The starting design was a nanobody (VHH) directed against peptide deformylase from Hyphomicrobiales. Every structure and outcome described here came from a computational prediction, and binding was never measured.

Target sequence: MTIRRILKFPHPDLRARAEVVTVFDDGLQQLVADLLDTMRDAPGIGITAPHVGVLKRVVVIELADGQGVRSYINPAIEWASDVLVRNMEGSVSMPGMNDEVERPAAIRIRYQDVSGTAQTQEADGLLAVCLQHEIDQLDGIFWLYRLSRLKRDRLIKRFEKQQRIQIA

Starting nanobody sequence: QVQLQESGGGLVQAGGSLRLSCAASGSLSRFFAMGWYRQAPGKEREQVAGILRSGSTFYADSVKGRFTISRDNDTVYLQMNSLKPEDTAVYYCAAADATGTYSVSDYDYWGQGTQVTVSS

Modelled complex:
């Protein structure tokens, strides 16, 4: 069990594009395991390697849907519905901050499993929202940049205030 | 060649119901997603409902609870209940093929459309 340090907004690595994973070895499996432990400790329902300062295209998701832990290596959205849904989102890198983000209701993704085998998945509901959120993070799009400028600026001010109080 | 053909449109009073059908040449199993779109005069085309090959469905907020998308072997349906004048539009069936080129909201095949008119 290894808990890694989660980078906090506005750390520059949260805005960096993650690199494609090309080596599927025990190191990758250890990274996935560490991400899972770190996500559960935070807590969160999704995390990426960039959230812990590793700029690799690795996503871990665990929902309360009975399907267990999901790992996605090099995921990419192949297709998205025109139907949009709104969901409250937040990040392990900005604890205590949430707002509504609008996203496609359904997607199809292409990815690799931890052994490097090519996979596809169609998703809707919370899984689709989580996948889009985490793939954005792999592209250096932190979730609050999906909000209007007004909402984003208010959230940033609130988070900065929260961080100052905790230091005191 | 894949052809999509809608039927079931017409004139109905507010509060009424209509059932649209979309038949595809060949089997629906080749499509990973199908959907219904509508376009009212002077407005952009919008997707109102979709269904994945898995059977999962999703709906625009404006029609949730009133419209139900479903599929039978060769046909996809849109059951429209509690119709409102703002539902007046041309309704189009669309399908996405597993072999098609990916693009966000890019359906490979479209029907010609069927008119739905809801009078007050």
């Amino acid at each position: 069990m290894t808990i890694r340090r989660i980078l906090k907004f506005p750390h520059p690595d949260l805005r960096a594009r993650a690199e494609v994973v090309t080596v599927f070895d025990d190191g990758l499996q250890q990274l996935v395991a560490d991400l899972l432990d770190t996500m559960r400790d935070a807590p969160g329902i999704g995390i990426t390697a960039p959230h812990v300062g590793v700029l690799k295209r690795v996503v871990v998701i665990e929902l309360a849907d009975g399907q267990g832990v999901r790992s996605y290596i090099n995921p990419a959205i192949e297709w998205a519905s025109d139907v949009l849904v709104r969901n409250m989102e937040g990040s392990v890198s900005m604890p205590g901050m949430n707002d509504e983000v609008e996203r496609p209701a359904a997607i199809r993704i292409r990815y690799q499993d931890v052994s490097g085998t090519a996979q596809t998945q169609e998703a809707d509901g919370l899984l689709a929202v989580c996948l889009q959120h985490e793939i954005d993070q792999l592209d250096g799009i932190f979730w609050l940049y999906r909000l209007s400028r007004l909402k984003r600026d208010r959230l940033i001010k609130r988070f900065e205030k929260q961080q100052r109080i905790q230091i005191a | 060649q894949v052809q999509l053909q809608e039927s079931g449109g017409g004139l109905v009073q507010a509060g009424g119901s209509l059932r649209l059908s979309c038949a595809a040449s060949g089997s629906l199993s080749r499509f990973f997603a199908m959907g219904w779109y509508r376009q009212a005069p002077g407005k952009e085309r919008e997707q109102v409902a979709g269904i994945l090959r898995s059977g999962s469905t999703f709906y625009a907020d404006s029609v949730k609870g009133r419209f139900t998308i479903s599929r039978d072997n060769d046909t996809v349906y849109l059951q429209m209940n509690s119709l409102k004048p703002e539902d007046t539009a041309v309704y189009y069936c669309a399908a996405a093929d597993a072999t098609g080129t990916y693009s966000v909201s890019d359906y490979d095949y479209w029907g010609q459309g069927t008119q739905v008119t809801v009078s007050s």

Residues are numbered sequentially along each chain, without an antibody numbering scheme. The nanobody sat against a group of target strands and their adjoining loops. Its Phe32 and Ala33 (CDR1) and Tyr102 and Tyr107 (CDR3) gathered around target Trp79, while its Ser105 hydrogen-bonded to target Ala80 and Asp82. In CDR2, Leu52 and Phe58 covered a patch around target Ala106, and Arg53 formed a salt bridge with target Glu122. From the framework, Tyr37 hydrogen-bonded to target Asp82, Gln47 bonded to the backbone of target Asp82 and Val83, and Asp61 paired with target Arg86.

Each design was made from, and compared with, the best one so far, called the baseline.

## Design 1: A33V and A98Y

The substitutions A33V in CDR1 and A98Y in CDR3 were computed to be unfavorable. Binder Ala33 had rested on target Trp79, and binder Ala98 had grazed target Arg108. The variant could not be placed reliably on the target, so its contacts were unknown. Both substitutions added bulk, and crowding at either site was plausible.

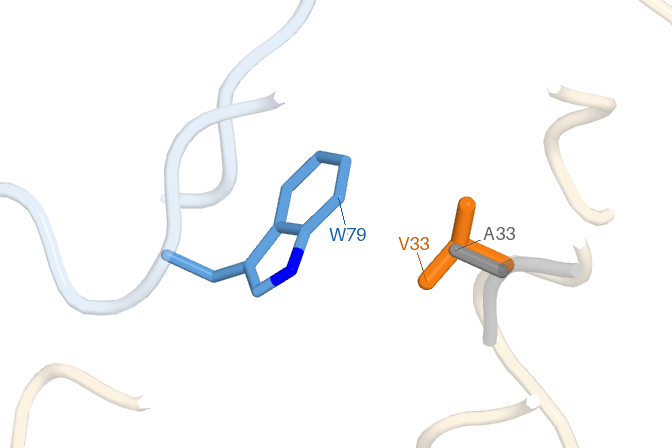
Binder substitution A33V beside target Trp79, with the old side chain in gray, the new one in orange and the target in blue. Throughout, dashed lines are the polar contacts of just the one model drawn; the description keeps to bonds found in a majority of the models.

## Design 2: F32R and A96I

Predicted affinity fell sharply with F32R and A96I. The binder's Phe32 ring had lain against target Trp79, Arg108 and Glu122, while Ala96 in CDR3 had just reached the same tryptophan. No dependable binding mode emerged. Arginine may have traded aromatic packing for repulsion from target Arg108, although the larger isoleucine could also have contributed.

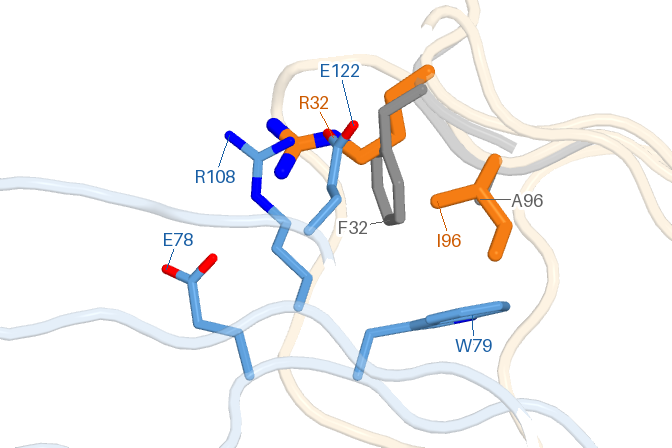
F32R and A96I overlaid on the baseline pose, with target Glu78, Trp79, Arg108 and Glu122.

## Design 3: S56T and Y107D

Combining S56T with Y107D was strongly disfavored by the calculation. Ser56 in CDR2 had lightly touched target Asp124, and binder Tyr107 had packed against target Trp79. The variant's position was uncertain. A short, charged aspartate would cover a tryptophan poorly, making Y107D the likelier cause, but the two effects were not separated.

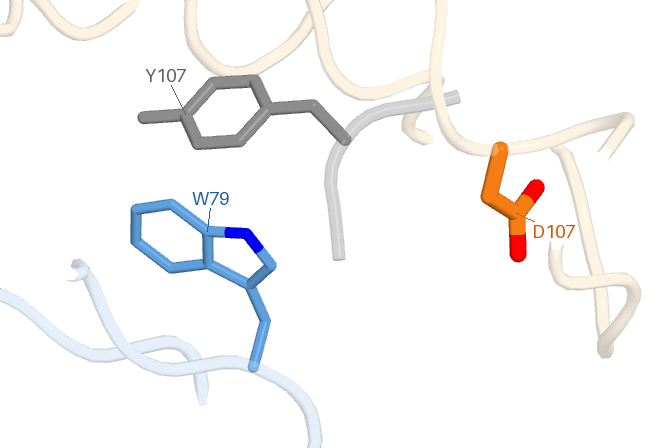
Y107D superimposed on the baseline pose beside target Trp79.

## Design 4: F32L and S103A

The design carrying F32L and S103A was predicted to bind much more weakly. Ser103 in CDR3 had only skimmed target Glu78 and Trp79, whereas binder Phe32 had been well packed. The model settled on no convincing complex. Leucine is hydrophobic but lacks a flat ring, suggesting that hydrophobicity alone was insufficient at position 32, though S103A could not be excluded.

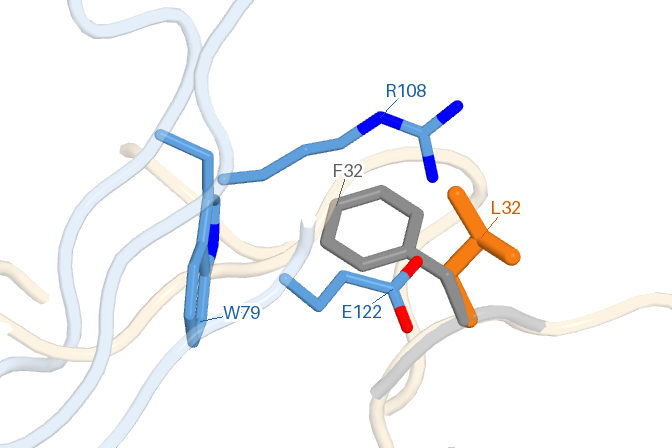
F32L laid onto the baseline pose among target Trp79, Arg108 and Glu122.

## Design 5: S56W and F58E

S56W and F58E, both in CDR2, were computed to be highly unfavorable. Binder Phe58 had covered target Ser81, Val83, Ala105 and Ala106, a largely nonpolar surface with little to offer a carboxylate. Tryptophan at binder position 56 may also have been too large beside target Asp124. Without a trustworthy pose, neither explanation could be checked.

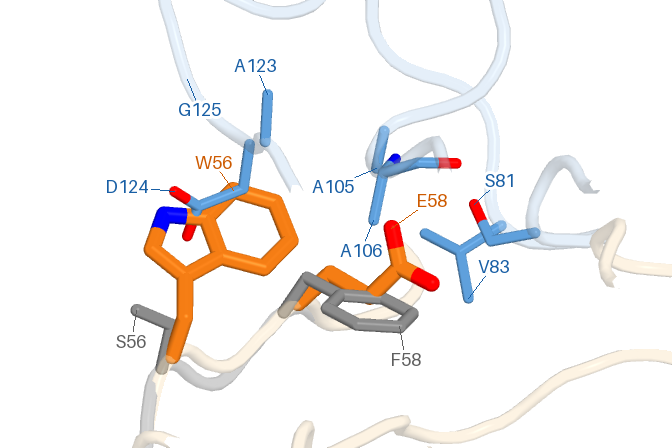
F58E and S56W overlaid on the baseline pose, with target residues including Ser81, Val83, Ala105, Ala106 and Asp124.

## Design 6: F32K and D106L

With F32K and D106L, predicted affinity fell steeply. Asp106 in CDR3 had made only marginal contact with target Trp79, and the variant had no well-defined placement. Lysine, like arginine earlier, replaced the binder's Phe32 ring with a positive charge where it had met target Arg108. That offered a possible explanation, leaving the role of D106L open.

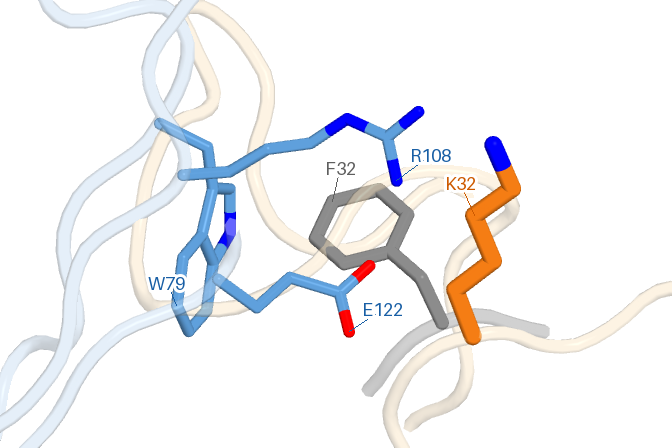
F32K superimposed on the baseline pose, with target Trp79, Arg108 and Glu122.

## Design 7: F58L

The single substitution F58L was strongly disfavored by the calculation. The binder's phenylalanine had spanned target Ser81, Val83, Ala105 and Ala106, and with leucine the nanobody could no longer be positioned with confidence. Since nonpolar character was retained, this patch of small residues probably required the breadth of a ring. The glutamate in design 5 fitted the same reading.

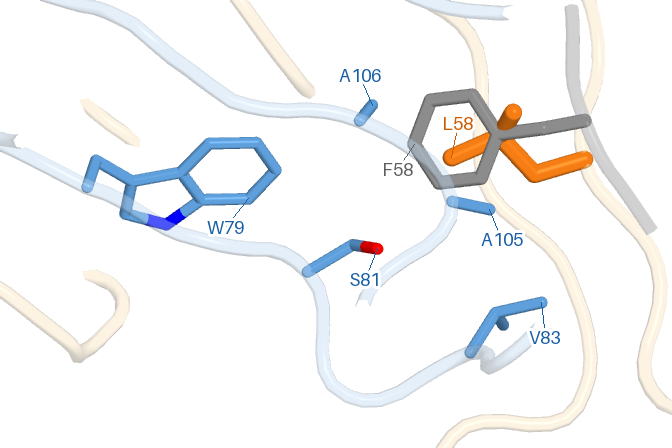
F58L with target Trp79, Ser81, Val83, Ala105 and Ala106.

## Design 8: Y59W and S103G

Y59W and S103G left predicted affinity essentially unchanged. At CDR2 position 59, tryptophan brushed target Val83 as tyrosine had. Binder Gly103 formed a backbone-to-backbone hydrogen bond with target Glu78, which serine had only grazed, and binder Arg53 no longer lay near the like-charged target Arg108. These apparently helpful changes brought no net gain, for reasons the contacts did not reveal. Neither substitution was kept.

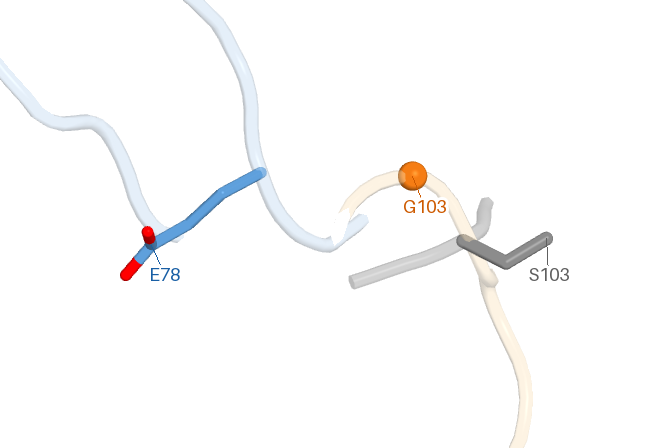
S103G beside target Glu78.

## Design 9: A96T

With A96T alone, the nanobody was predicted to bind far more weakly. Binder Ala96 had scarcely touched target Trp79, so lost contact did not account for the effect, and the variant gave no reliable complex to inspect. A branched side chain may have crowded the tryptophan or disturbed the base of CDR3, as isoleucine could have in design 2.

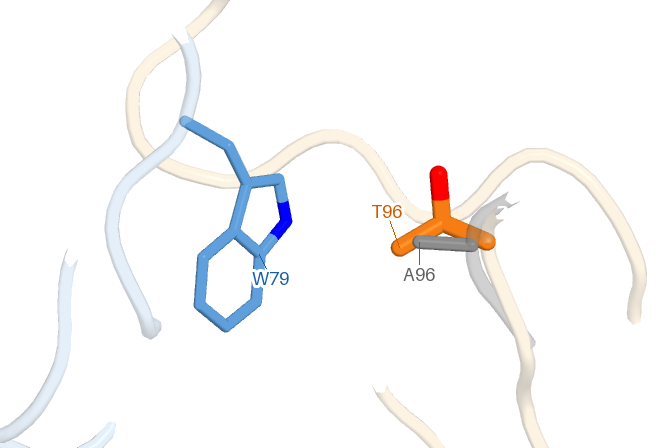
A96T next to target Trp79.

## Design 10: S56H and Y59L

The CDR2 pair S56H and Y59L was computed to be very unfavorable. The original residues had made only glancing contacts, with target Asp124 and Val83 respectively, and the variant's binding mode was unresolved. Those contacts explained little. Every design that enlarged binder Ser56 had fared poorly, but each also carried a second substitution.

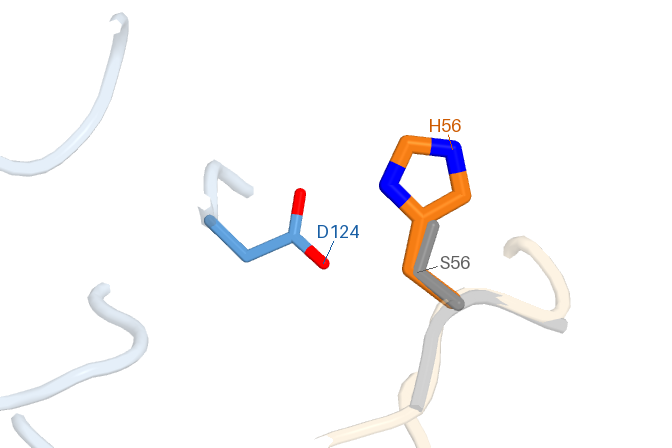
S56H beside target Asp124.

## Design 11: F32K and Y102F

Predicted affinity fell a long way when F32K was paired with Y102F. Binder Tyr102 had packed along target Ile77, Glu78 and Trp79 and hydrogen-bonded to the Ile77 backbone. Phenylalanine kept the ring but lacked the hydroxyl. No credible pose was obtained, and the simultaneous loss of binder Phe32 prevented any conclusion about that hydroxyl.

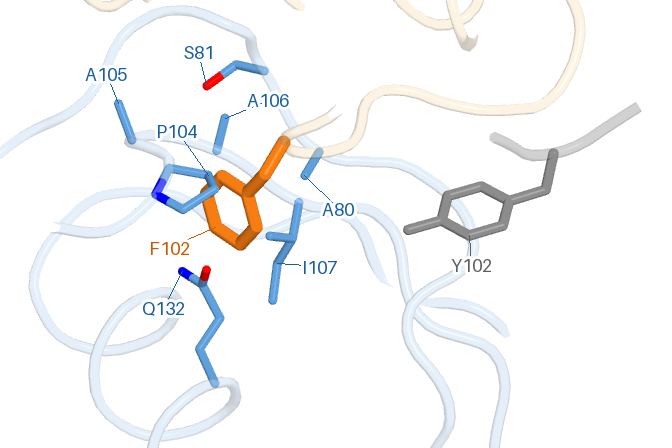
Y102F in the variant overlaid on the baseline pose, with target residues including Ala80, Ser81, Ala105 and Ala106.

## Design 12: R53S and S105I

R53S with S105I was heavily disfavored by the calculation. Binder Arg53 had paired with target Glu122, albeit close to the positive target Arg108. Binder Ser105 had hydrogen-bonded to target Asp82 and the Ala80 backbone. The variant's orientation was indeterminate. Either losing the salt bridge or forcing a bulky nonpolar group into a polar site could have been responsible.

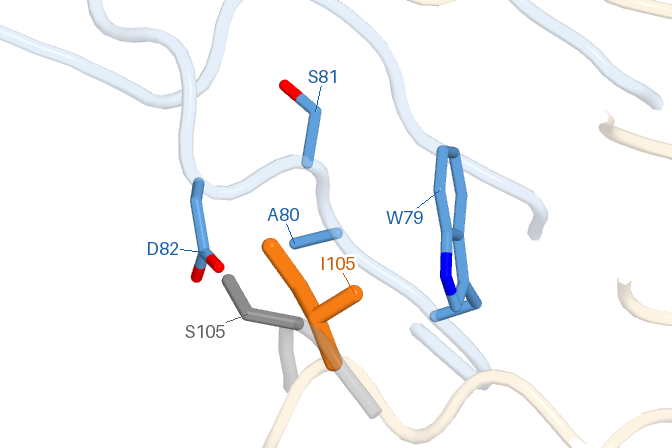
S105I with target Trp79, Ala80, Ser81 and Asp82.

## Design 13: S105G and Y107W

The design with S105G and Y107W, both in CDR3, was predicted to bind more tightly. Binder Gly105 gave up the serine's hydrogen bonds and only lightly touched target Trp79, Ala80 and Asp82. Binder Trp107 packed against target Trp79, as tyrosine had. Its larger ring may have improved that packing, or glycine may have let the loop settle more comfortably. Both substitutions entered the new baseline.

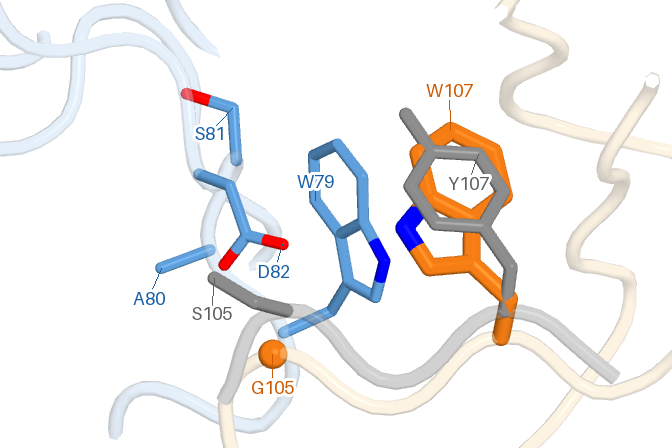
S105G and Y107W with target Trp79, Ala80, Ser81 and Asp82.

## Design 14: F32I and T99V

Against this baseline, F32I and T99V were computed to be strongly unfavorable. Binder Phe32 had still rested on target Trp79, Arg108 and Glu122, while Thr99 in CDR3 had just reached target Glu78. The complex could not be modelled confidently. As with leucine, an aliphatic side chain seemed a poor replacement for the ring, although T99V may have contributed.

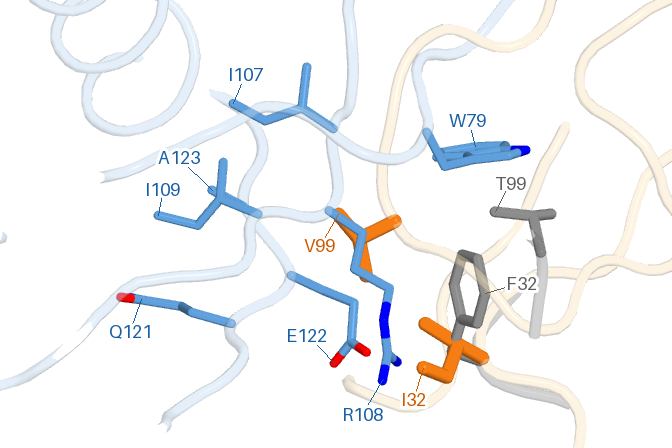
F32I and T99V laid onto the baseline pose, with target residues including Trp79, Arg108 and Glu122.

## Design 15: F32K

When F32K was made alone, predicted affinity fell sharply. With the binder's ring removed from its site on target Trp79, Arg108 and Glu122, no reliable arrangement remained. This isolated the importance of position 32. The poor outcomes with both charged and aliphatic replacements suggested that aromatic shape mattered, perhaps including a cation–π interaction with target Arg108.

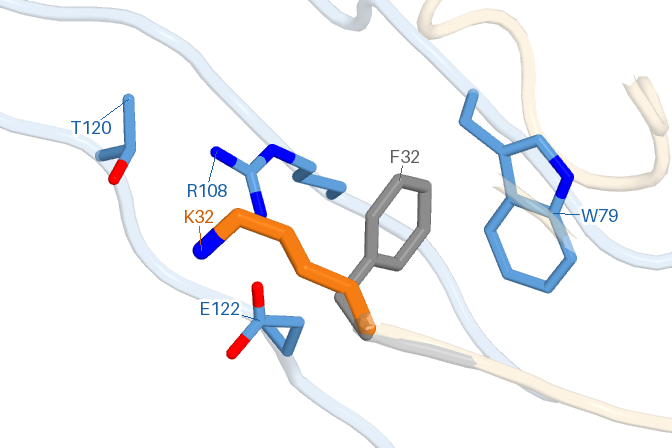
F32K overlaid on the baseline pose, with target Trp79, Arg108, Thr120 and Glu122.

## Design 16: T101R and V104R

Predicted affinity rose with the CDR3 substitutions T101R and V104R. Binder Thr101 had made no consistent contact, whereas Arg101 grazed target Glu78. Binder Val104 had packed against target Ile77, but Arg104 found no lasting partner. Added positive charge near the acidic Glu78 may have helped, although no salt bridge appeared and the contacts did not clearly explain the gain. Both arginines were carried forward.

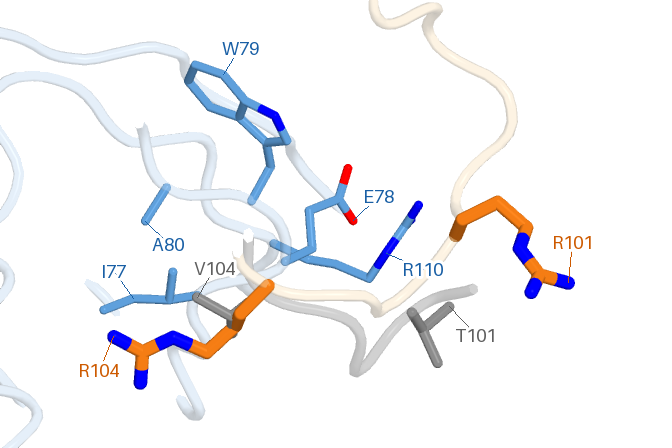
V104R and T101R with target Ile77, Glu78, Trp79, Ala80 and Arg110.

## Design 17: Y102R

Y102R was favored by the calculation. In the baseline, the packing of binder Tyr102 had narrowed to target Glu78, and the arginine made only light contact with target Glu78 and Trp79. The ring was therefore dispensable in this background. Longer-range attraction to the glutamate was a more plausible source of the gain than closer packing. This design became the baseline.

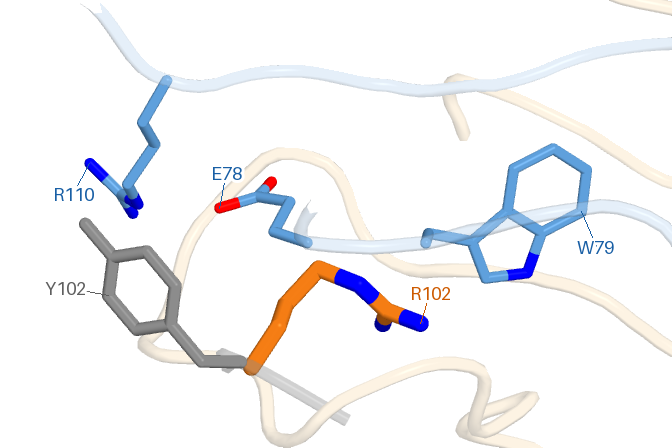
Y102R with target Glu78, Trp79 and Arg110.

## Design 18: L52Y and R102P

With L52Y and R102P, the nanobody was predicted to bind much more weakly. Binder Leu52 had lain against target Ala106 and Asp124. The tyrosine instead packed against target Trp79, Ala106 and Glu122 and hydrogen-bonded to the backbone of target Ile107 and Ala123. Binder Pro102 retained only a faint contact with target Glu78.

Elsewhere, binder Arg53 was no longer near target Arg108, but the salt bridge from binder Asp61 to target Arg86 was also lost. Tyrosine may have gained its contacts by displacing the nanobody, or proline may have hurt by removing a charge and constraining CDR3. The baseline was retained.

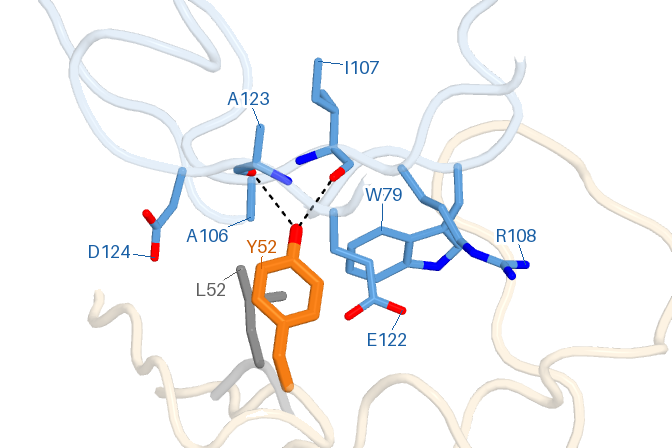
L52Y with target Trp79, Ala106, Ile107, Arg108, Glu122, Ala123 and Asp124.

## The resulting nanobody

Design 17 was the best overall. It carried T101R, Y102R, V104R, S105G and Y107W, all in CDR3, and was predicted to bind far more tightly than the starting design.

Final sequence: QVQLQESGGGLVQAGGSLRLSCAASGSLSRFFAMGWYRQAPGKEREQVAGILRSGSTFYADSVKGRFTISRDNDTVYLQMNSLKPEDTAVYYCAAADATGRRSRGDWDYWGQGTQVTVSS

Its interface was modelled with confidence and preserved most of the original CDR1, CDR2 and framework contacts. Binder Gly105 now shared a backbone hydrogen bond with target Glu78, and binder Ser56 hydrogen-bonded to target Asp124. Binder Arg53 remained near target Arg108 but no longer formed its salt bridge with target Glu122.

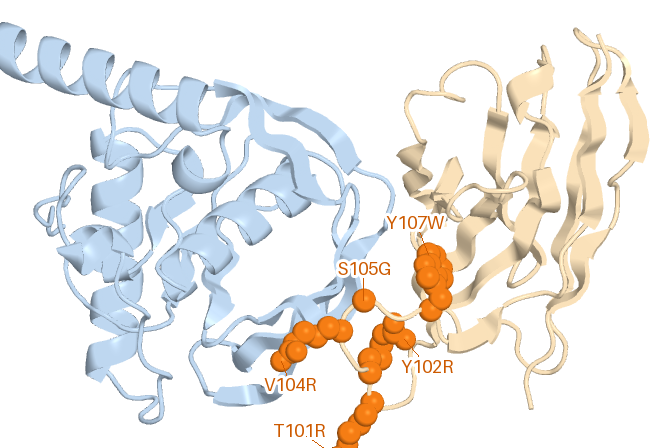
The final complex, with the target in pale blue, the binder in pale orange and side chains that differ from the start as orange spheres.

## What the predictions favored

The predictions favored aromatic coverage of two target sites. Target Trp79 was met by binder Phe32 and Trp107, with small alanines at binder positions 33 and 96, while the patch around target Val83 and Ala106 was covered by binder Phe58. Single substitutions gave the firmest support for keeping the binder's Phe32, Phe58 and Ala96. Its Leu52 added packing, and its Tyr37, Gln47, Ser56 and Asp61 supplied polar contacts, though none of these was tested alone.

In CDR3, the calculation preferred arginine at 102, near target Glu78. Arginines at 101 and 104 were favored as a pair, as was glycine at 105 with tryptophan at 107. The predictions argued against charged or aliphatic replacements at binder positions 32 and 58, and against branching at 96. Less certainly, because the evidence came from paired substitutions, they disfavored extra bulk at 33, 52 and 56, proline at 102, isoleucine at 105 and aspartate at 107.